How does an antibody grip a largely helical surface where greasy side chains sit right beside charged ones? The binder has to cover leucine, isoleucine and tyrosine without stranding the neighboring lysine and arginine away from water or a polar partner. That is the problem posed by this site on the KEOPS complex Pcc1-like subunit from Methanococcales.

Target sequence: MNSFELKISFDSEEEAEIIYKAILLEHKSSQIRSSATMEIHKNIITINVKAEDLSILKASIYSYLRWIGVAKNTYEICKS

Starting antibody Fv: VH: EVQLVESGGGLIQPGGSLRLSCAASGLTGFVIGTSWVRQAPGKGLEWVSVIDVFGFIDYADSVKGRFTISRDNSKNTLYLQMNSLRAEDTAVYYCARLDGNIWSWGQGTLVTVSS VL: DIQMTQSPSSLSASVGDRVTITCQASQDVYKYFNWYQQKPGKAPKLLIYDASKLHTGVPSRFSGSGSGTDFTFTISSLQPEDIATYYCQQDFTLRVTFGQGTRLEIK

A model of the two together, with the target as the first chain:
């Protein structure tokens, strides 16, 4: 079983919460053959992924990064 | 929108070396990875190499051992060192970058390997 | 590597026609799938990402569908400016792969 932990620190708790809420549906509805948890504490989102296949593990991690990237780009536009 | 500008292409003899650069500027998102993709004249698109957000690197089998991808984050620049060039390496070389879900592409730089 | 089999390799159609291009991945790529338009001398232009989402500024006559291994790209009513080569791409992995391309011409 392969596992990976991703911790992402945001500039503020407000930003972290907005990003977390923005990607929560994608997290819950993911069909990739992996198991993942996503938690938020203050300005940090922590994602833990487990998969039997390393390529599936990587793909799952990249999915979270893509979703965060989209949400963060939207946040930056709206903030300004 | 990120803007990507490739440079360093030209005419080179077989066995020679070239170094390509891709300078990034403008508004950027969360970068997942940055790639080189090439297209031989009249042919399709062929992935060459990638360096991801964590610094992991991968190469197409056709260039492994001859090409080296690298980046300088302080200059926001991606490089491709191409050694032991062959005629079949002749192509337009594109820089492509994944920000969030969106791939952005540069205009390409032509590499011609010919006697 | 994930192979992408794109069909047809070339296509002739009239203005106003519905055009369909298909692409099959050699393994499950979920919805991590993109479609590009390329005109001679230009870089590929992203049209569709995540299998079905229109990129900013892309006309609504372009659409994509599918998930898993079978993907479809459609132009609902062909326009003269749509003459180009079209490519599918999987980006489930960062070892991205492309279909062979479909050359679209107006008859």
């Amino acid at each position: 079983m392969n596992s990976f932990e991703l911790k992402i620190s945001f500039d503020s708790e407000e930003e972290a919460e907005i990003i977390y809420k923005a990607i929560l549906l994608e997290h819950k509805s993911s069909q990739i053959r992996s198991s993942a948890t996503m938690e938020i504490h203050k300005n940090i989102i922590t994602i833990n992924v487990k998969a039997e296949d390393l390529s599936i593990l990587k793909a799952s991690i990249y999915s979270y990064l893509r979703w965060i990237g989209v949400a963060k780009n939207t946040y930056e536009i709206c903030k300004s | 929108e990120v803007q990507l500008v490739e440079s360093g292409g030209g005419l080179i003899q077989p066995g020679g070396s070239l170094r390509l650069s891709c300078a990034a500027s403008g508004l950027t998102g969360f970068v997942i990875g940055t790639s080189w993709v090439r297209q031989a004249p009249g042919k399709g698109l062929e992935w060459v190499s990638v360096i991801d957000v964590f610094g992991f690197i991968d190469y197409a089998d056709s260039v492994k051992g001859r090409f080296t991808i690298s980046r300088d984050n302080s200059k926001n620049t991606l490089y491709l060192q191409m050694n032991s060039l062959r005629a079949e390496d002749t192509a337009v070389y594109y820089c492509a970058r994944l920000d969030g879900n969106i791939w952005s592409w540069g205009q390409g730089t032509l590499v011609t390997v010919s006697s | 590597d994930i192979q992408m089999t794109q069909s047809p390799s070339s296509l002739s159609a009239s203005v106003g026609d519905r055009v369909t291009i298909t692409c099959q991945a050699s393994q499950d790529v979920y919805k991590y799938f993109n479609w590009y338009q390329q005109k001679p001398g230009k870089a590929p232009k992203l049209l569709i990402y995540d299998a079905s989402k229109l990129h900013t500024g892309v006309p609504s006559r372009f659409s994509g569908s599918g998930s898993g291994t079978d993907f479809t790209f459609t132009i609902s009513s062909l326009q003269p400016e749509d003459i180009a080569t079209y490519y599918c791409q999987q980006d489930f992995t960062l070892r991205v792969t492309f279909g062979q391309g479909t050359r679209l011409e107006i008859k």

Binder residues carry H: for the heavy chain or L: for the light, target residues have no prefix, and numbering runs sequentially along each chain. All structures and mutational effects here are computed predictions, not measurements. Each mutant is built on the best design so far, called the parent.

Under H:F54L/L:Y32D, predicted affinity drops sharply. In the parent, H:Phe54 in CDR-H2 rests against Phe4, Leu6, Ile61 and Leu65, while L:Tyr32 in CDR-L1 meets Ile32 and Arg66 and hydrogen-bonds to Ser63. The mutant gives up both rings and cannot be placed reliably, so neither mutation can be singled out.

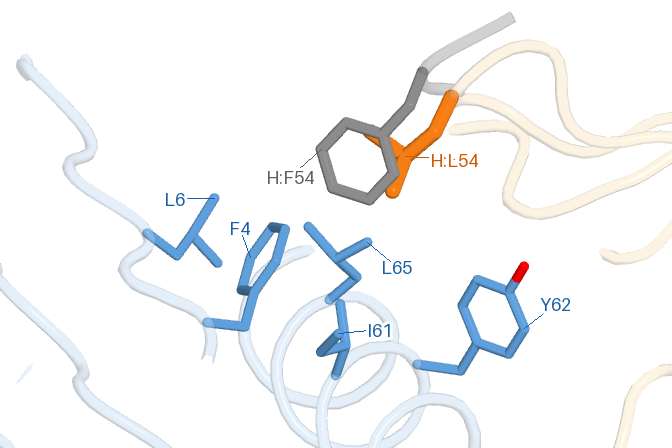
H:F54L near Phe4, Leu6, Ile61, Tyr62 and Leu65, with the old side chain gray, the new one orange and target residues blue. Throughout, dashed lines are the polar contacts of just the one model drawn; only those that persist from model to model count as bonds in the text.

Carrying L:Y32N/L:D91W, the binder is expected to bind less readily. L:Asp91 in CDR-L3 holds Arg66 through a salt bridge and a backbone hydrogen bond, whereas tryptophan merely leans on it. L:Asn32 only grazes Arg66 and loses Ile32 and Ser63. The missing polar bonds are a plausible cause.

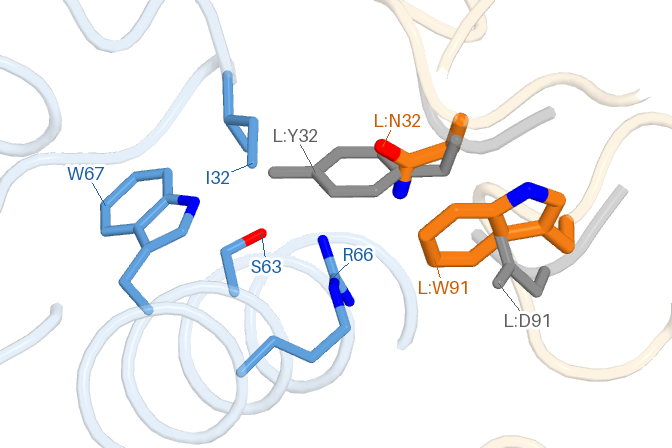
L:Y32N/L:D91W beside Ile32, Ser63, Arg66 and Trp67.

With H:D52L in place, the binder is predicted to fall far short of the parent. H:Asp52 in CDR-H2 touches Tyr62 and hydrogen-bonds to it. Leucine is similar in size, but its side chain cannot make that bond, which may be why no dependable complex emerges.

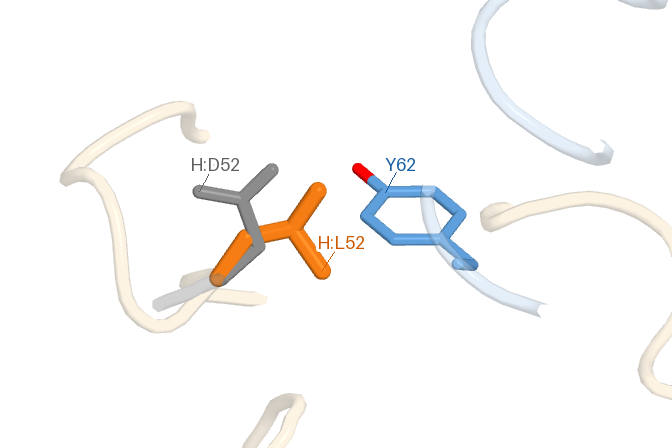
H:D52L beside Tyr62, laid onto the parent's pose.

Here H:D52E/H:F54L keeps modelled binding about steady, and the parent stays. H:Glu52 preserves the Tyr62 hydrogen bond and adds a salt bridge to Lys58. H:Leu54 leaves Phe4, Leu6 and Ile61 but keeps Leu65 and gains a backbone hydrogen bond with Tyr62. Gains and losses may cancel, and this leucine is tolerable in at least one setting.

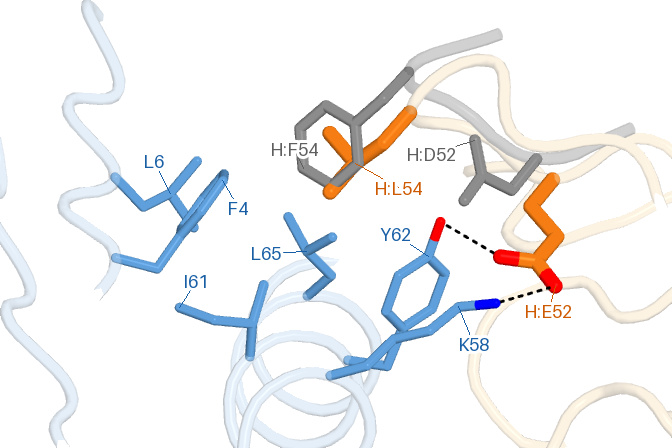
H:D52E/H:F54L with Phe4, Leu6, Lys58, Ile61, Tyr62 and Leu65.

Judged against the parent, L:Y30E confers much weaker predicted binding. L:Tyr30 in CDR-L1 lies against Gln31 and Ile32 in a target loop. Glutamate is probably a poor substitute for a broad ring beside isoleucine, though the mutant's placement is too uncertain to confirm this.

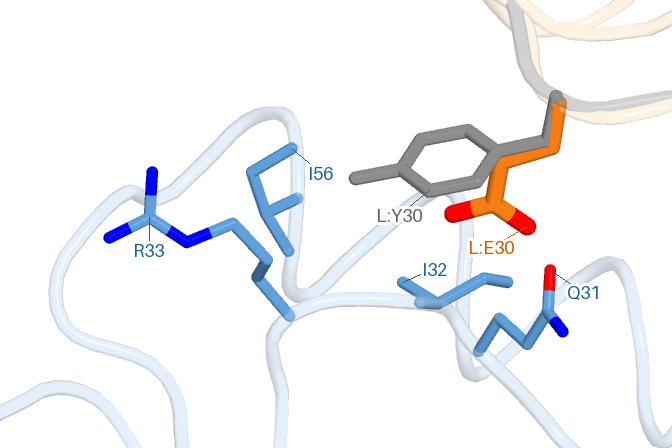
L:Y30E laid onto the parent's pose, near Gln31, Ile32, Arg33 and Ile56.

Under L:T93L, computed affinity moves upward. L:Thr93 in CDR-L3 has no consistent contact, but leucine reaches Ser55, Lys58 and Ala59. The longer nonpolar side chain appears to cover an unused stretch of helix, and this mutant becomes the parent.

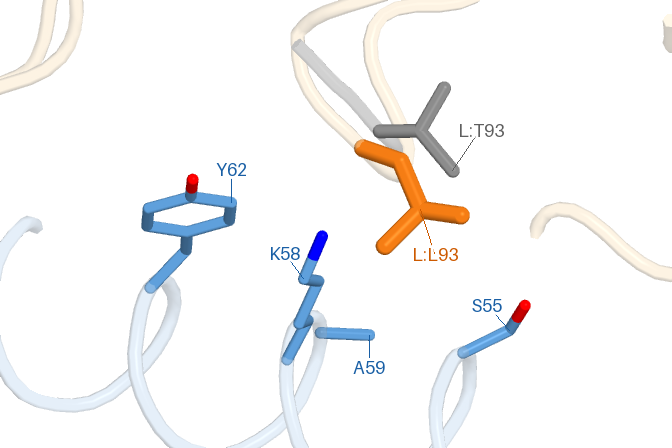
L:T93L beside Ser55, Lys58, Ala59 and Tyr62.

Given H:I57T/L:V96L, the binder is predicted to bind about as before. These positions, in CDR-H2 and CDR-L3, make no lasting contact with the target before or after mutation. Elsewhere, H:Phe30 gains a backbone hydrogen bond to Asn73 and L:Tyr30 loses Gln31. Neither mutation is kept.

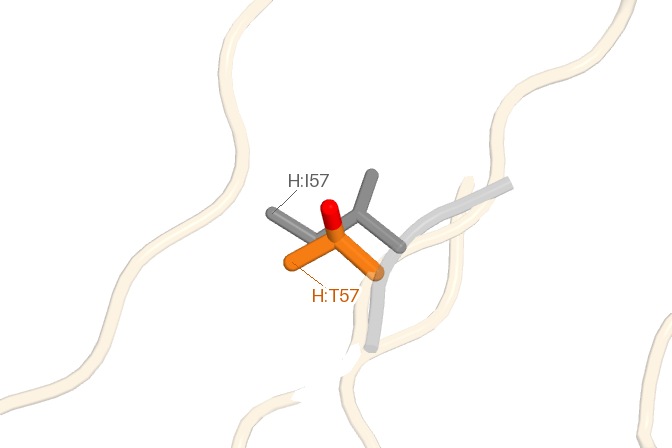
H:I57T, with no target residue close enough to draw.

With H:I32L/L:L93F in place, the modelled binder underperforms the parent. H:Leu32 in CDR-H1 meets Tyr62, Leu65 and Arg66 just as isoleucine does, while L:Phe93 keeps Ser55 and Ala59 but loses Lys58. Both swaps stay hydrophobic, which suggests that shape matters at one or both positions.

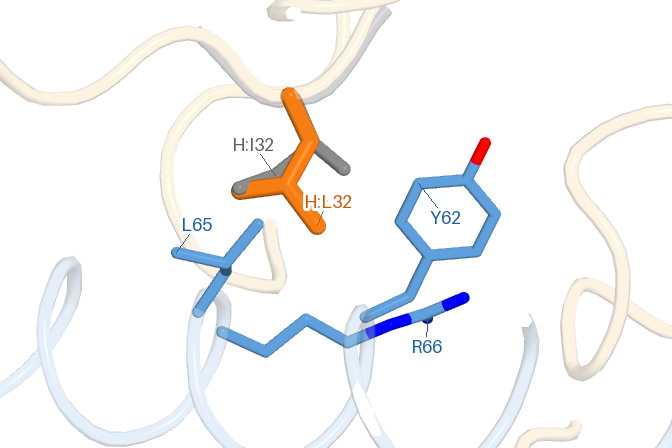
H:I32L against Tyr62, Leu65 and Arg66.

Here H:F30I/H:F54Y lowers predicted binding. H:Ile30 in CDR-H1 retains Leu65 and Gly69 and adds Ile68, H:Tyr54 trades Leu6 for Phe4, and L:Leu93 slips off Ala59. A hydroxyl in a greasy patch could be costly, but the contacts do not clearly explain the decline.

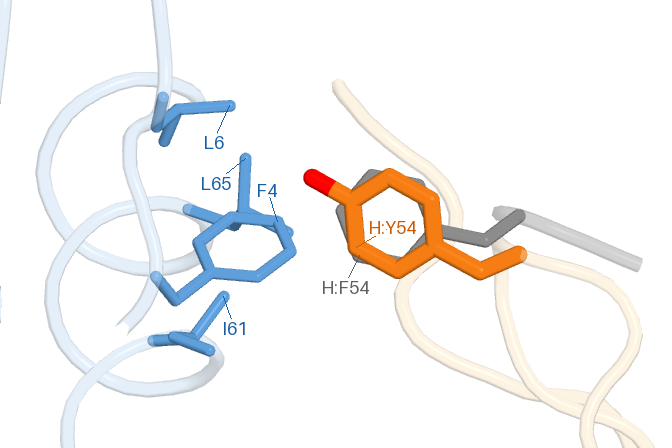
H:F54Y among Phe4, Leu6, Ile61 and Leu65.

Compared with the parent, L:K31W/L:Y32S confers diminished binding in the prediction. In CDR-L1, L:Lys31 only brushes Glu26 and Trp67, and its replacement settles on Gln31 as L:Tyr30 loses that contact. L:Ser32 gives up Ile32 and the Ser63 hydrogen bond and scarcely reaches Arg66. As with asparagine earlier, a small side chain seems unable to do the tyrosine's job, although neither is tested alone.

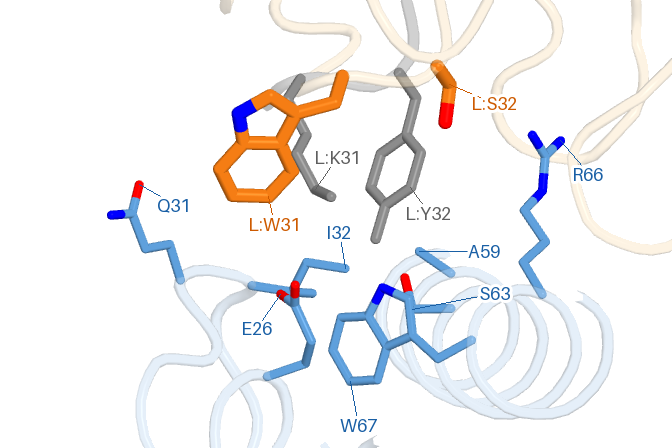
L:K31W/L:Y32S with nearby Glu26, Gln31, Ile32, Ser63, Arg66 and Trp67.

Under H:F30R/L:D91N, expected affinity falls steeply. Arginine brings charge to where H:Phe30 covers Leu65 and Gly69, and asparagine removes the charge that pairs with Arg66. Either could hurt, and there is no trustworthy structure to help tell them apart.

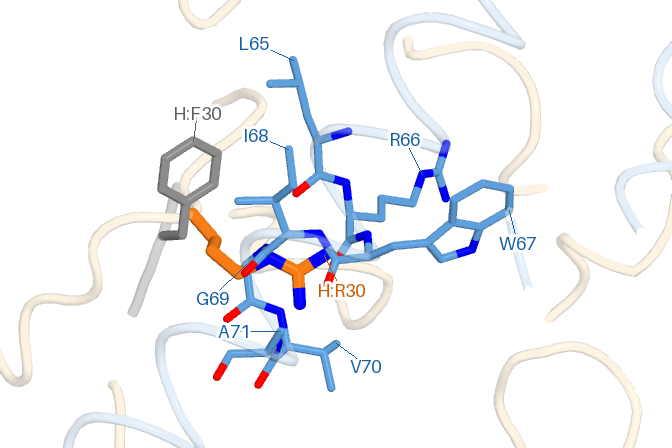
H:F30R laid onto the parent's pose, along the target from Leu65 to Ala71.

Carrying L:L93K, the binder is predicted to bind far less readily. Lysine hydrogen-bonds to Ser55 but forfeits leucine's packing against Ser55, Lys58 and Ala59. It also puts a positive charge near Lys58, so repulsion may compound the loss.

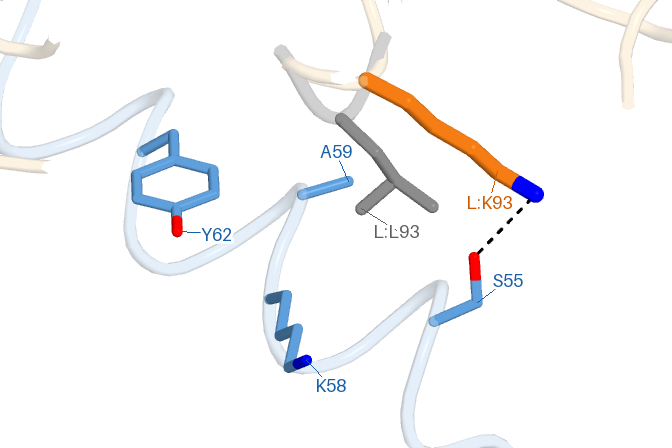
L:L93K beside Ser55, Lys58, Ala59 and Tyr62.

With H:I32N in place, the binder trails the parent in computed binding. Asparagine still reaches Leu65 and Arg66 but no longer Tyr62. A polar amide is probably a poorer match than isoleucine for the nonpolar surfaces here.

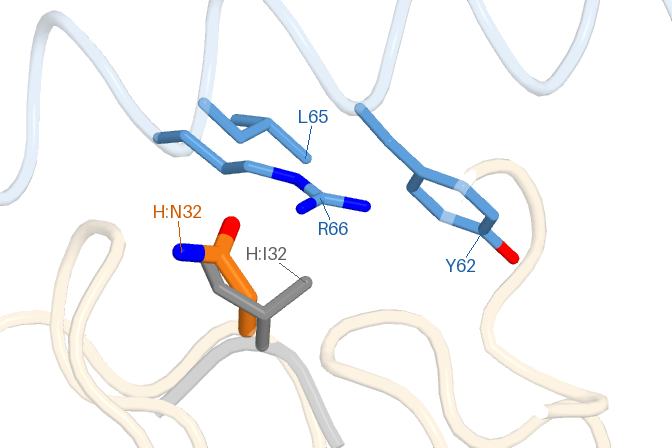
H:I32N next to Tyr62, Leu65 and Arg66.

Here H:L98S/L:Y30S greatly lowers modelled binding. H:Leu98 in CDR-H3 has only a glancing contact with Arg66, L:Tyr30 covers Gln31 and Ile32, and neither serine holds onto the target. L:Tyr32 also loses Ile32. Together with L:Y30E, this points toward the loop contacts, though the heavy-chain mutation may contribute.

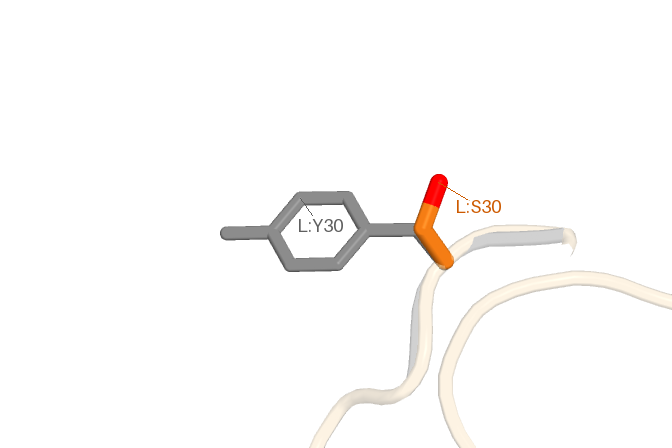
L:Y30S with the parent laid onto the new pose and no target residue close enough to draw.

Judged against the parent, H:F54N/L:L93I confers much poorer predicted binding. Asparagine replaces a ring that lies against Leu6, Ile61 and Leu65, while isoleucine alters the branching beside Ser55, Lys58 and Ala59. The polar swap looks more disruptive, but the complex is too uncertain to assign blame.

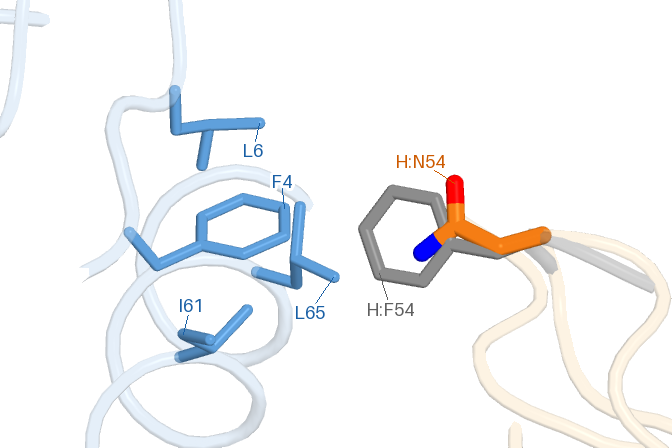
H:F54N laid onto the parent's pose, near Phe4, Leu6, Ile61 and Leu65.

Under H:D52V, computed affinity moves far downward. Valine still touches Tyr62, but the hydrogen bond disappears and the binder shifts, pulling L:Tyr30 off Gln31 and L:Tyr32 off Ile32. Alongside the leucine and glutamate mutants, this suggests that the bond helps position the whole Fv.

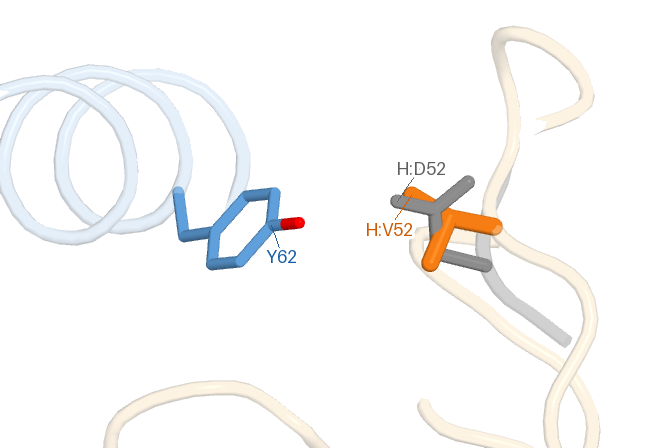
H:D52V beside Tyr62.

Given H:D58E/H:G100A, the binder is expected to bind more readily. H:Asp58 in CDR-H2 has no steady partner, whereas glutamate, one methylene longer, forms a salt bridge with Lys58. In CDR-H3, H:Gly100 only skims Arg66 and Val70, while alanine nestles against Gly69 and Val70. Either gain or both may outweigh L:Tyr32 losing Ile32 and L:Leu93 losing Ala59. Both mutations are kept.

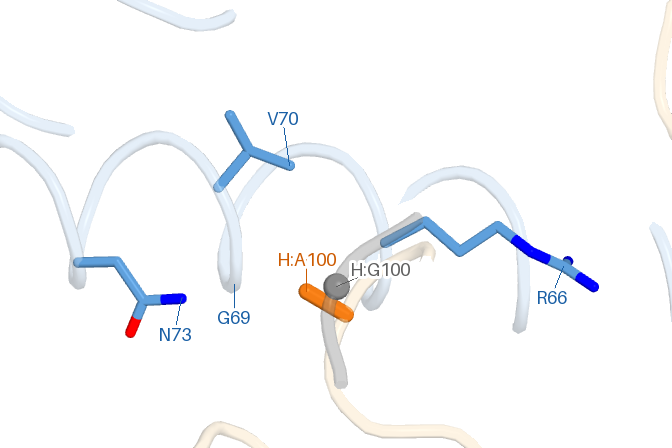
H:G100A near Arg66, Gly69, Val70 and Asn73.

The best design overall is H:D58E/H:G100A/L:T93L, which is predicted to bind far better than the start, with a confidently modelled interface.

Final sequence: VH: EVQLVESGGGLIQPGGSLRLSCAASGLTGFVIGTSWVRQAPGKGLEWVSVIDVFGFIEYADSVKGRFTISRDNSKNTLYLQMNSLRAEDTAVYYCARLDANIWSWGQGTLVTVSS VL: DIQMTQSPSSLSASVGDRVTITCQASQDVYKYFNWYQQKPGKAPKLLIYDASKLHTGVPSRFSGSGSGTDFTFTISSLQPEDIATYYCQQDFLLRVTFGQGTRLEIK

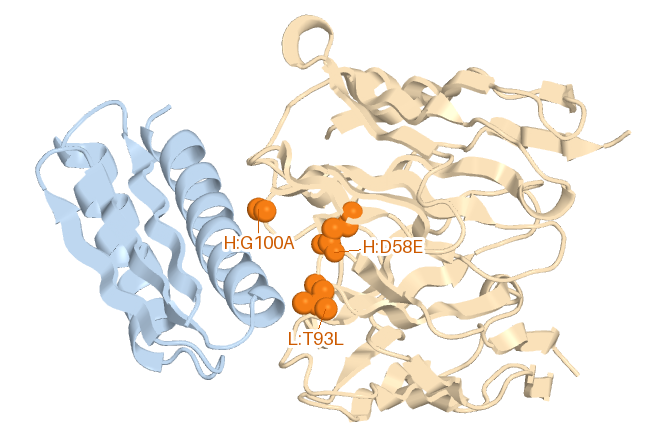
The final complex, with the target pale blue, the binder pale orange and side chains that differ from the start as orange spheres.

For this target, the predictions favor hydrophobic coverage of the helical face: H:Phe30 over Leu65, Ile68 and Gly69, H:Ile32 beside Tyr62, and H:Phe54 in the patch around Leu6 and Ile61. They also favor L:Tyr30 on the Gln31 and Ile32 loop, and a carboxylate at H:52 to hydrogen-bond with Tyr62. L:Tyr32 at Ser63 and L:Asp91 at Arg66 look worth keeping, though that evidence comes from paired mutations. L:Phe92 and L:Leu94 add nonpolar contacts but remain untested.

The predicted gains come from modest extensions at positions that start with little or no contact: leucine at L:93, and glutamate at H:58 together with alanine at H:100. The changes to avoid are putting charged or small polar side chains where rings and aliphatic groups cover the target, placing a positive charge beside Lys58, and replacing the polar partners of Tyr62 or Arg66 with grease.